Scientist: The target is large ribosomal subunit protein eL13 from a Candidatus Bathyarchaeota archaeon: MSIKAVVYRGRRKRFGKGFSVGELKAAGLSVREALALKIPVDVRRRTSHEENIRVLREYIAIVSRKEGLKEPAPSIGSGGSD

The starting nanobody, numbered sequentially along its chain: QVQLVESGGGLVQAGDSLRLSCAASGLISSITNMGWFRQAPGREREFVASISVSGGSSYGTDSVKGRFAISRDNAKNTMYLQMNSLKPEDTAVYYCAALRRLSSGGYKLYWGQGTQVTVSS

Predicted starting complex, target first:
């Protein structure tokens, strides 16, 4: 699962435009924090899928610095100098 | 496609050390971060440690600080987790993860199949 939100049409899943606000909140992110981490956001989506929330939590953990996300930079340290 | 192959797991006694390896292959030039997660029976998979590919910056969860160290050999595209002073509570399947920046935008998180670490008292 890439760092893209999935949405469902019947039994098929597809990549959507971005994560919903509800999914961000469940992962402990504001919209502002998500944008700073280059996470795509779709403010119009109202669905919330557990697989999207799990992907967000794992992404946050692998890019996070000590003690979580206090004031995220526009790019996480791993991305800024590459 | 990125392929991740873990090795180095096993059965050890409390207080022992182990070193896990994760070799990355495939579309590795766009990997930005690598890390280790672990999952004990009946628990959610939890973050252990991560390292940036370019900057050498690394971070580990509080429960492993002072005991585990993460490193990477960029020439071999291999990440290591040195686990010292192992405790029964460290018993889990350890997963390697790699974060790749996509040319289409966004990121993809790749997973290895996991390696079992069992620490007996």
């Amino acid at each position: 699962m890439s760092i893209k939100a999935v949405v469902y049409r019947g039994r098929r899943k597809r990549f959507g435009k971005g994560f919903s606000v509800g999914e961000l909140k469940a992962a402990g992110l504001s919209v502002r924090e998500a944008l700073a981490l280059k996470i795509p956001v779709d403010v119009r989506r109202r669905t919330s899928h557990e697989e999207n929330i799990r992907v967000l939590r794992e992404y946050i953990a692998i890019v996070s610095r000590k003690e979580g996300l206090k004031e995220p930079a526009p790019s996480i340290g791993s991305g800024g100098s590459d | 496609q990125v392929q991740l192959v873990e090795s180095g797991g096993g059965l050890v006694q409390a207080g022992d050390s182990l070193r896990l390896s994760c070799a990355a292959s495939g579309l590795i030039s766009s990997i930005t971060n690598m890390g280790w997660f672990r999952q004990a029976p009946g628990r959610e998979r939890e973050f252990v440690a991560s390292i940036s590919v370019s900057g050498g910056s690394s971070y580990g969860t509080d429960s492993v600080k002072g005991r585990f160290a993460i490193s990477r050999d960029n020439a071999k595209n291999t990440m290591y987790l040195q686990m010292n002073s192992l405790k029964p509570e460290d018993t889990a399947v350890y997963y390697c993860a790699a974060l790749r920046r996509l040319s289409s935008g966004g990121y993809k998180l790749y997973w290895g199949q996991g390696t079992q670490v069992t620490v007996s008292s």

Colleague: All structures and outcomes here are computed, and none is an experimental measurement.

Scientist: The first trial is A97T+L109H, in the binder's CDR3. A97 grazes target I62, and L109 rests against it. What happens?

Colleague: The modelled interaction gets weaker, so the start remains the running best. No reliable pose emerges. Polar groups may be poor partners for that greasy isoleucine.

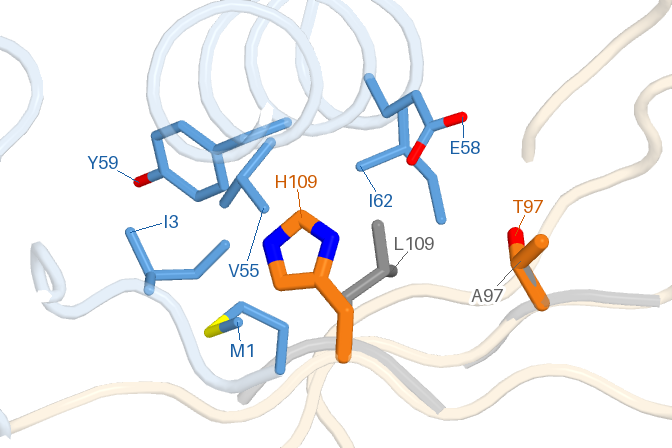
A97T+L109H on the earlier pose near target I62, with old side chains gray, new ones orange and target residues blue. Dashes in these pictures mark polar contacts in a single prediction; only those that persist from model to model count as bonds in the text.

Scientist: What about T32D+M34L in CDR1? T32 has no lasting contact, and M34 only brushes target I62.

Colleague: It ranks about the same and is not kept. Its pose is uncertain, so contacts offer no explanation.

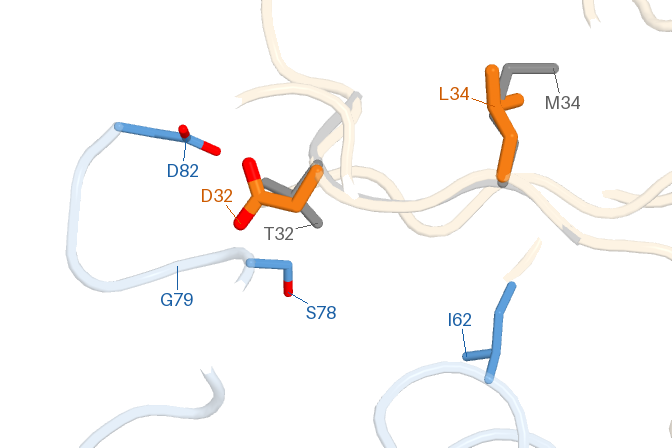
T32D+M34L on the earlier pose, with target I62, S78, G79 and D82.

Scientist: And A97E+L109E, at the same pair beside target I62?

Colleague: The calculation disfavors it, and it is dropped without a dependable pose. Burying carboxylates by a hydrocarbon side chain is probably costly, and target E58 could repel them.

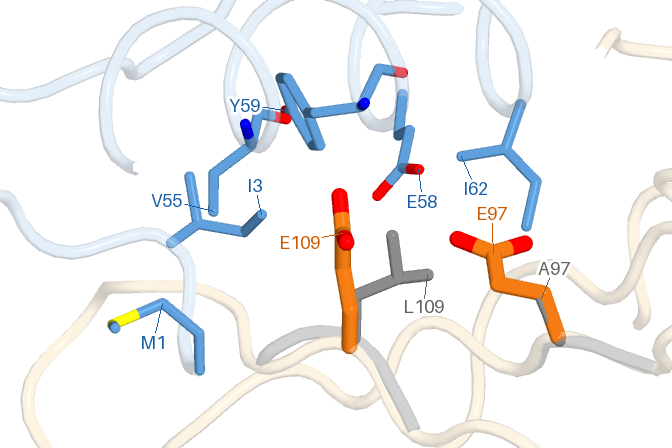
A97E+L109E on the earlier pose, with target E58, Y59 and I62.

Scientist: Next is Y59W+L102N. The binder's Y59, in CDR2, lies against target R65, while L102 in CDR3 skims target S2.

Colleague: This ranks better and becomes the running best. The binder shifts: W59 meets target L69, N102 meets target M1, and binder N33 gains a hydrogen bond to target I62's backbone. The broader ring may help, though either swap could be responsible.

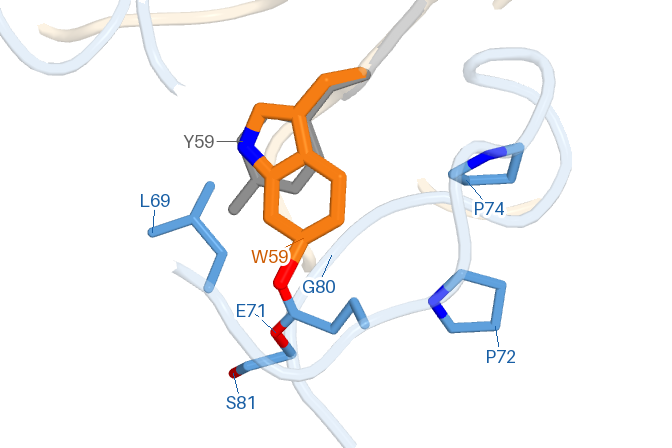
Y59W with the old binder laid onto the new pose, near target L69, P72 and P74.

Scientist: How does G35Y+A97L fare? Both binder residues, G35 in CDR1 and A97, lightly touch target I62.

Colleague: It ranks far worse and is discarded, with no trustworthy pose. A tyrosine ring where glycine had no side chain may crowd I62, but the swaps aren't separated.

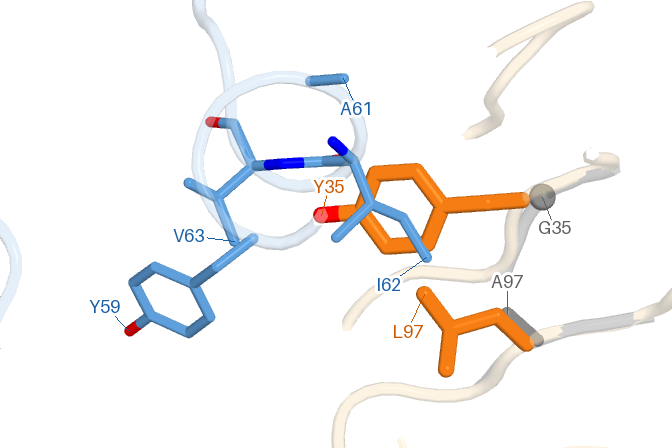
G35Y+A97L on the earlier pose, with target A61, I62 and V63.

Scientist: Then S58T+Y107A. In CDR2, S58 brushes target S75 and I76. In CDR3, Y107 bonds backbone to backbone with target I3 and leans on target Y59.

Colleague: The modelled interaction gets stronger, and both swaps carry forward. In a shifted pose, A107 retains those contacts and also nestles against I3, while T58 grazes target P74. Binder W59 reaches target I62, and binder R101 hydrogen-bonds to target Y59. Losing the ring plausibly lets CDR3 settle closer, though T58 may contribute.

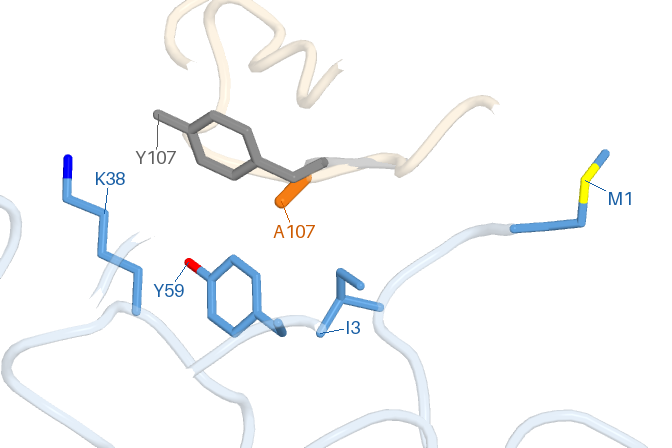
Y107A with target M1, I3, K38 and Y59.

Scientist: What of S57P+A97F? S57, in CDR2, makes no regular contact, and A97 just reaches target I62.

Colleague: It is strongly disfavored by the calculation and set aside. Without a credible pose, I can only suggest that proline distorts CDR2 or the rigid phenyl ring fits badly.

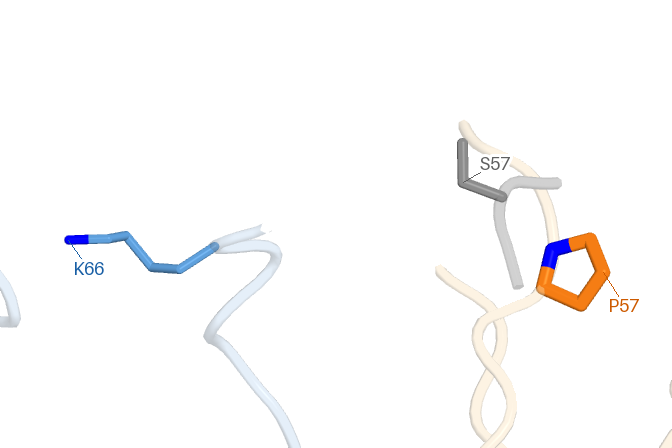
S57P beside target K66.

Scientist: Now S50I+S57T, both in CDR2. S50 touches target I62 and hydrogen-bonds to its backbone, while S57 is still free of the target.

Colleague: The modelled interaction gets much weaker, leaving the running best unchanged. The pose is unresolved, but isoleucine lacks serine's hydroxyl and adds bulk, which could spoil the fit around I62.

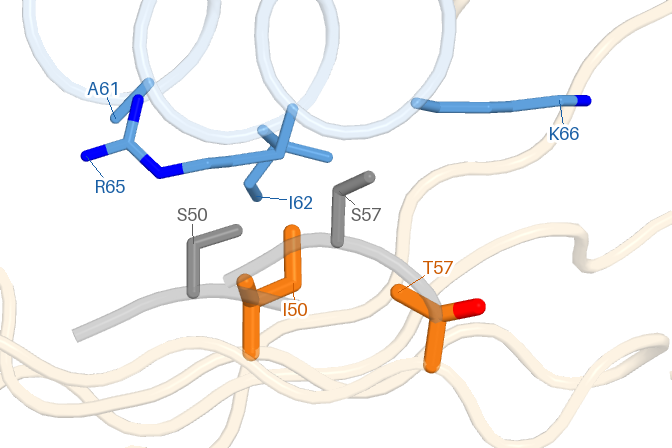
S50I+S57T with target A61, I62, R65 and K66.

Scientist: What does L99G do alone? That CDR3 leucine sits against target Y59.

Colleague: The calculation favors it, giving a new running best. G99 only skims target I62 and V63, but the binder repositions: its N33 meets V63, its A97 presses on I62, and its E44 forms a salt bridge with target R54. Binder W59 and L109 leave I62, and R101 loses its bond to target Y59. The leucine seems to have obstructed a better overall seating.

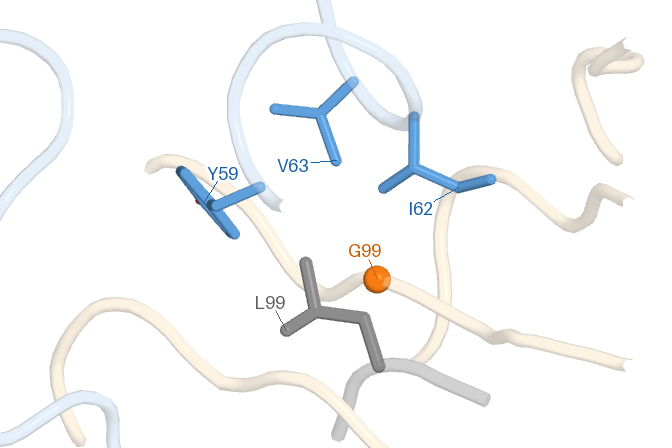
L99G with target Y59, I62 and V63.

Scientist: Next, R101H+Y110W in CDR3. R101 lies against target L37 and V63, close to the like charge of target R65. Y110 brushes target M1.

Colleague: It ranks better, and both stay. H101 keeps the L37 and V63 contacts, W110 still just brushes M1, and binder A107 now rests on target K38. A mostly neutral histidine likely eases repulsion from R65, although the swap isn't isolated.

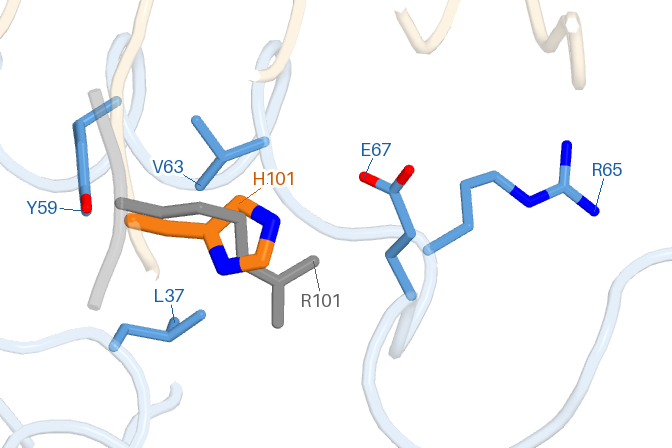
R101H with target L37, V63 and R65.

Scientist: And I51F+G99N? I51 in CDR2 has no persistent contact, and G99 lightly touches target I62 and V63.

Colleague: This is disfavored by the calculation and not retained. F51 stays off the target. N99 contacts target Y59, I62 and V63 and hydrogen-bonds to Y59, yet the pose moves and binder N33 loses its bond to I62's backbone. The new contacts may come at the expense of better ones.

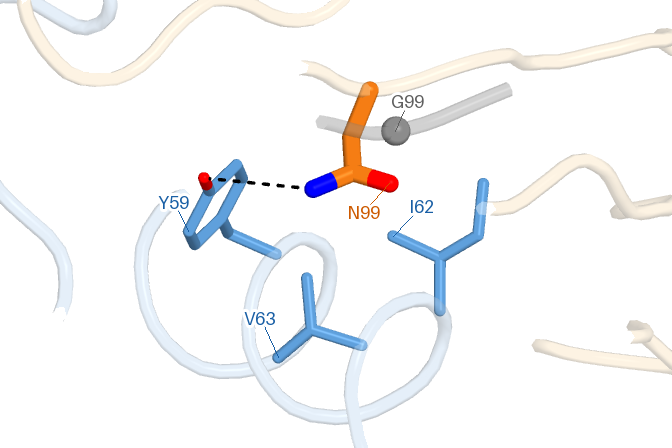
G99N with target Y59, I62 and V63.

Scientist: What about W59Y+G99L+K108Y? Binder W59 now bonds to target A61's backbone and covers V63, S64 and R65. G99 skims target I62 and V63, and K108 in CDR3 lies along target M1 and S2.

Colleague: It ranks far worse, so none is kept. Y108 preserves those contacts, but binder Y59 only grazes target R65 and P74. L99 meets target Y59, I62 and V63, while binder N33 and S50 lose their bonds to I62's backbone. Refilling position 99 and shrinking the ring at 59 probably unseat the binder.

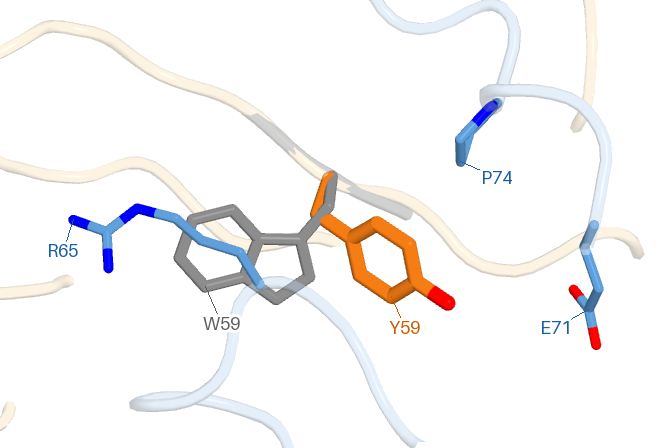
W59Y with the old binder laid onto the new pose, near target R65, E71 and P74.

Scientist: Then G99N+A107R. G99 is as before, and A107 shares backbone hydrogen bonds with target I3 and K38, tucked against them, I39 and Y59.

Colleague: The modelled interaction gets far weaker, and the pair is dropped. N99 touches target V63. R107 still meets K38 and Y59, but its backbone bonds vanish as the pose shifts, and binder R100 loses its bond to target Y59. Arginine looks too long here, and may be repelled by K38.

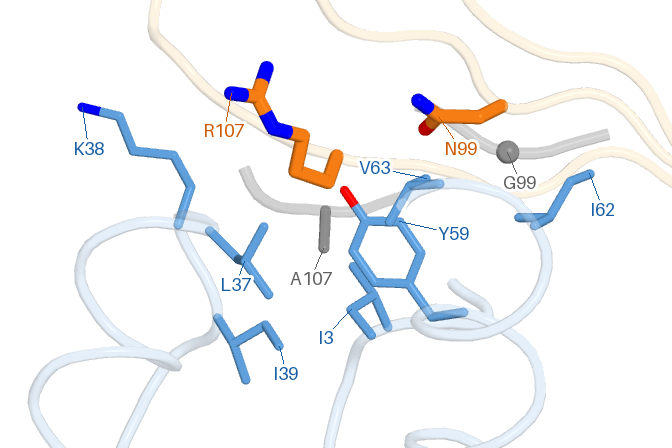
G99N+A107R with target I3, K38, I39, Y59 and V63.

Scientist: What does A97L do by itself, given alanine's light touch on target I62?

Colleague: The ranking is essentially unchanged, so alanine stays. L97 rests on I62, and binder F37 and F47 gain contacts with target A61 and I62, respectively. Binder R45 nears the like-charged target R54, perhaps offsetting that. Leucine's being tolerated here points to G35Y as the earlier problem, although the background differs.

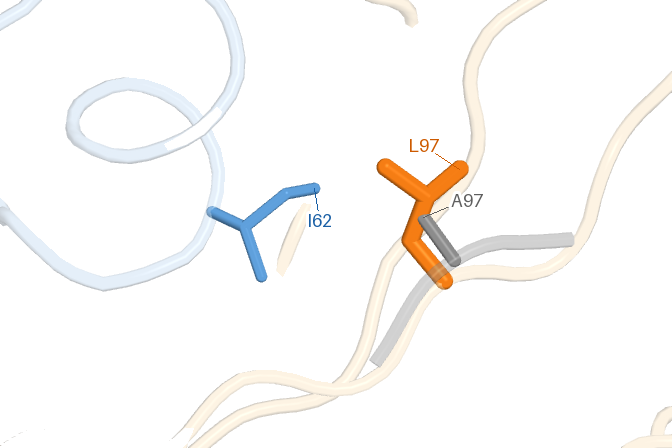
A97L beside target I62.

Scientist: How about G35V+T58D? G35 is just within reach of target I62, and T58 of target S75 and I76.

Colleague: The calculation strongly disfavors it, and the running best holds. V35 contacts I62 and D58 forms a salt bridge with target R65. But the binder moves, its N33 losing contact with I62 and V63, and its S50 losing the bond to I62's backbone. Valine may be filling space that I62 needs.

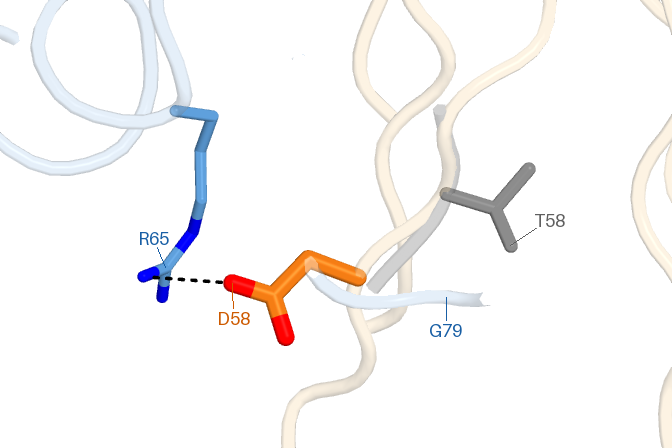
T58D with the old binder laid onto the new pose, near target R65 and G79.

Scientist: Now R100P+L109N in CDR3. R100's backbone hydrogen-bonds to target Y59. L109 pairs its backbone with target M1 and lies against target I3 and Y59.

Colleague: It ranks much worse and is left behind, with no convincing pose. Proline constrains the loop and lacks a backbone NH, while asparagine gives up hydrophobic contact. Either could be the cause.

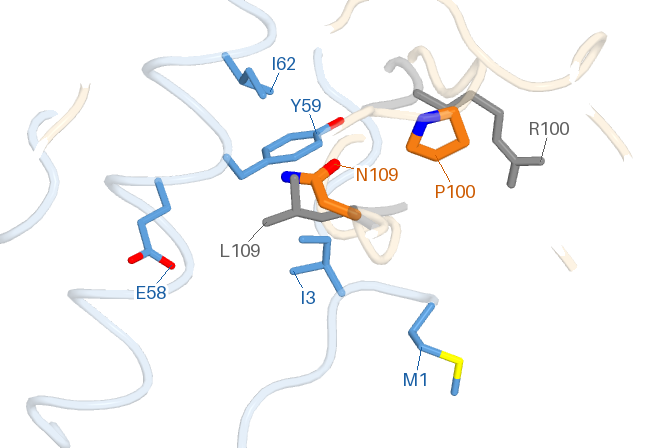
R100P+L109N on the earlier pose, with target M1, I3 and Y59.

Scientist: And N33W? This CDR1 asparagine bonds to target I62's backbone and touches I62 and V63.

Colleague: The modelled interaction gets much weaker, so N33 remains. No pose is reliable, but tryptophan is probably too bulky to reproduce that close hydrogen bond.

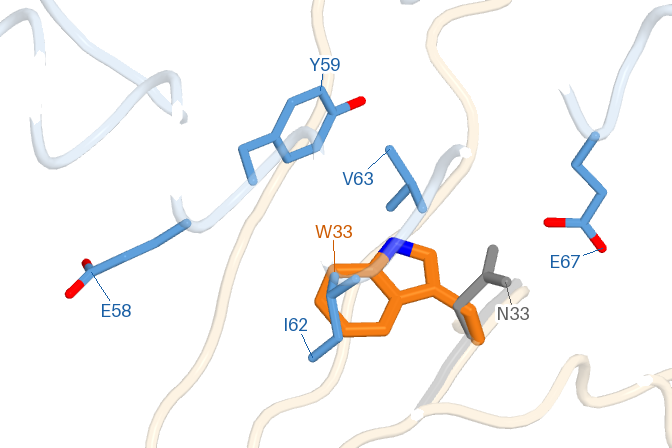
N33W on the earlier pose, with target Y59, I62 and V63.

Scientist: What about S30L+G55T+R100Q? S30 in CDR1 and G55 in CDR2 have no consistent contacts, and R100 bonds to target Y59 through its backbone.

Colleague: This is favored by the calculation and becomes the running best. Q100 keeps the backbone bond, L30 and T55 stay off the target, and binder H101 loses contact with target L37. The contacts don't explain the gain.

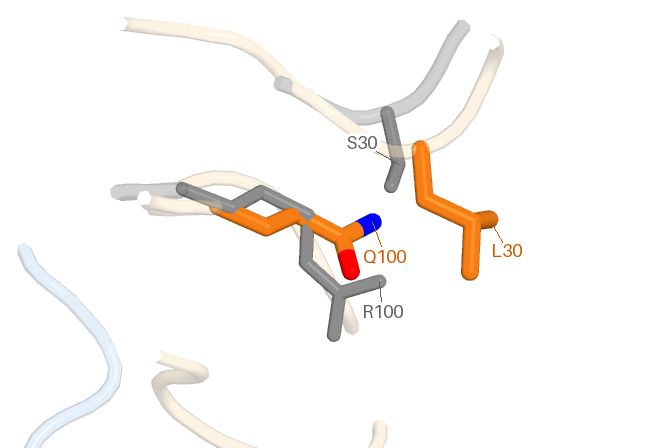
R100Q and S30L, with no target residue close enough to be drawn.

Scientist: And A97N+A107M? A97 rests on target I62, while A107 keeps its backbone bonds to target I3 and K38, beside I39 and Y59.

Colleague: It ranks far worse and is not adopted. The pose is uncertain, but methionine could overfill the space at 107, or asparagine could be too polar beside I62.

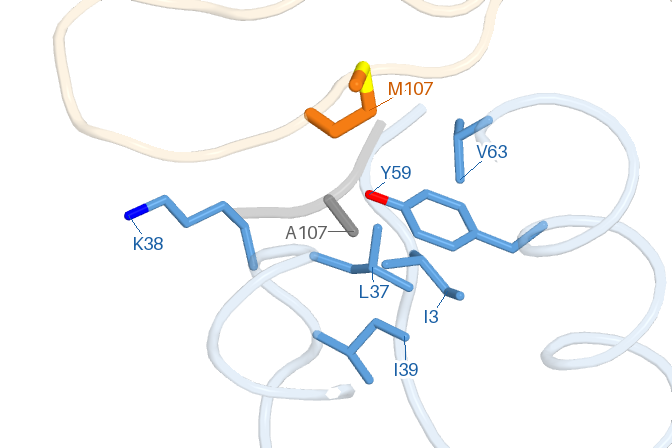
A107M with target I3, K38, I39 and Y59.

Scientist: Which design is best overall?

Colleague: The one completed by S30L+G55T+R100Q, which ranks far better than the start and has a confidently predicted interface: QVQLVESGGGLVQAGDSLRLSCAASGLISLITNMGWFRQAPGREREFVASISVSTGSTWGTDSVKGRFAISRDNAKNTMYLQMNSLKPEDTAVYYCAAGQHNSSGGAKLWWGQGTQVTVSS

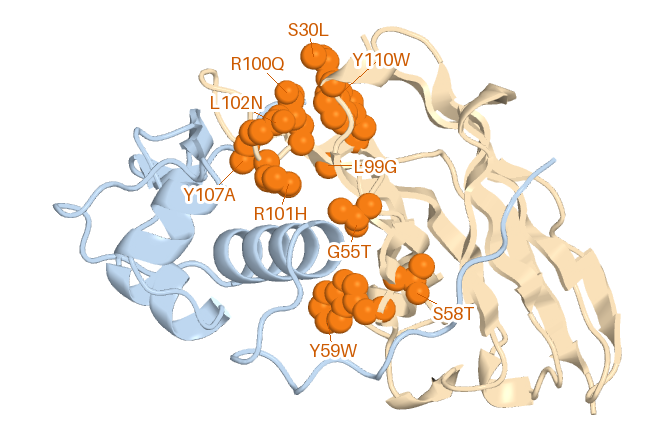
The final complex, with the target pale blue, the binder pale orange and side chains that differ from the start as orange spheres.

Scientist: So what does this target want from a binder?

Colleague: The predictions favor a close fit around the target helix bearing E58, Y59, A61, I62 and V63. On the binder, that means N33 for its hydrogen bond to I62's backbone, small S50, a modest nonpolar residue at 97, and glycines at 35 and 99, apparently to leave room. The framework supplies aromatic contact through F37, F47 and W111, and salt bridges from R45 and E44 to target E58 and R54.

They also favor CDR3 pairing its backbone with target M1, I3 and K38, using small A107 and hydrophobic L109, while binder Q100's backbone bonds to target Y59. Near target R65, the preferred designs carry a broad tryptophan at 59 and histidine in place of arginine at 101.

They disfavor bulk at binder positions 33, 35, 50, 99 and 107, and polar or charged replacements at 97 and 109. Only 33 and 99 have single swaps to support this, so the rest is inference. Even a new salt bridge or hydrogen bond can accompany weaker predicted binding when the binder loses its seating around target I62.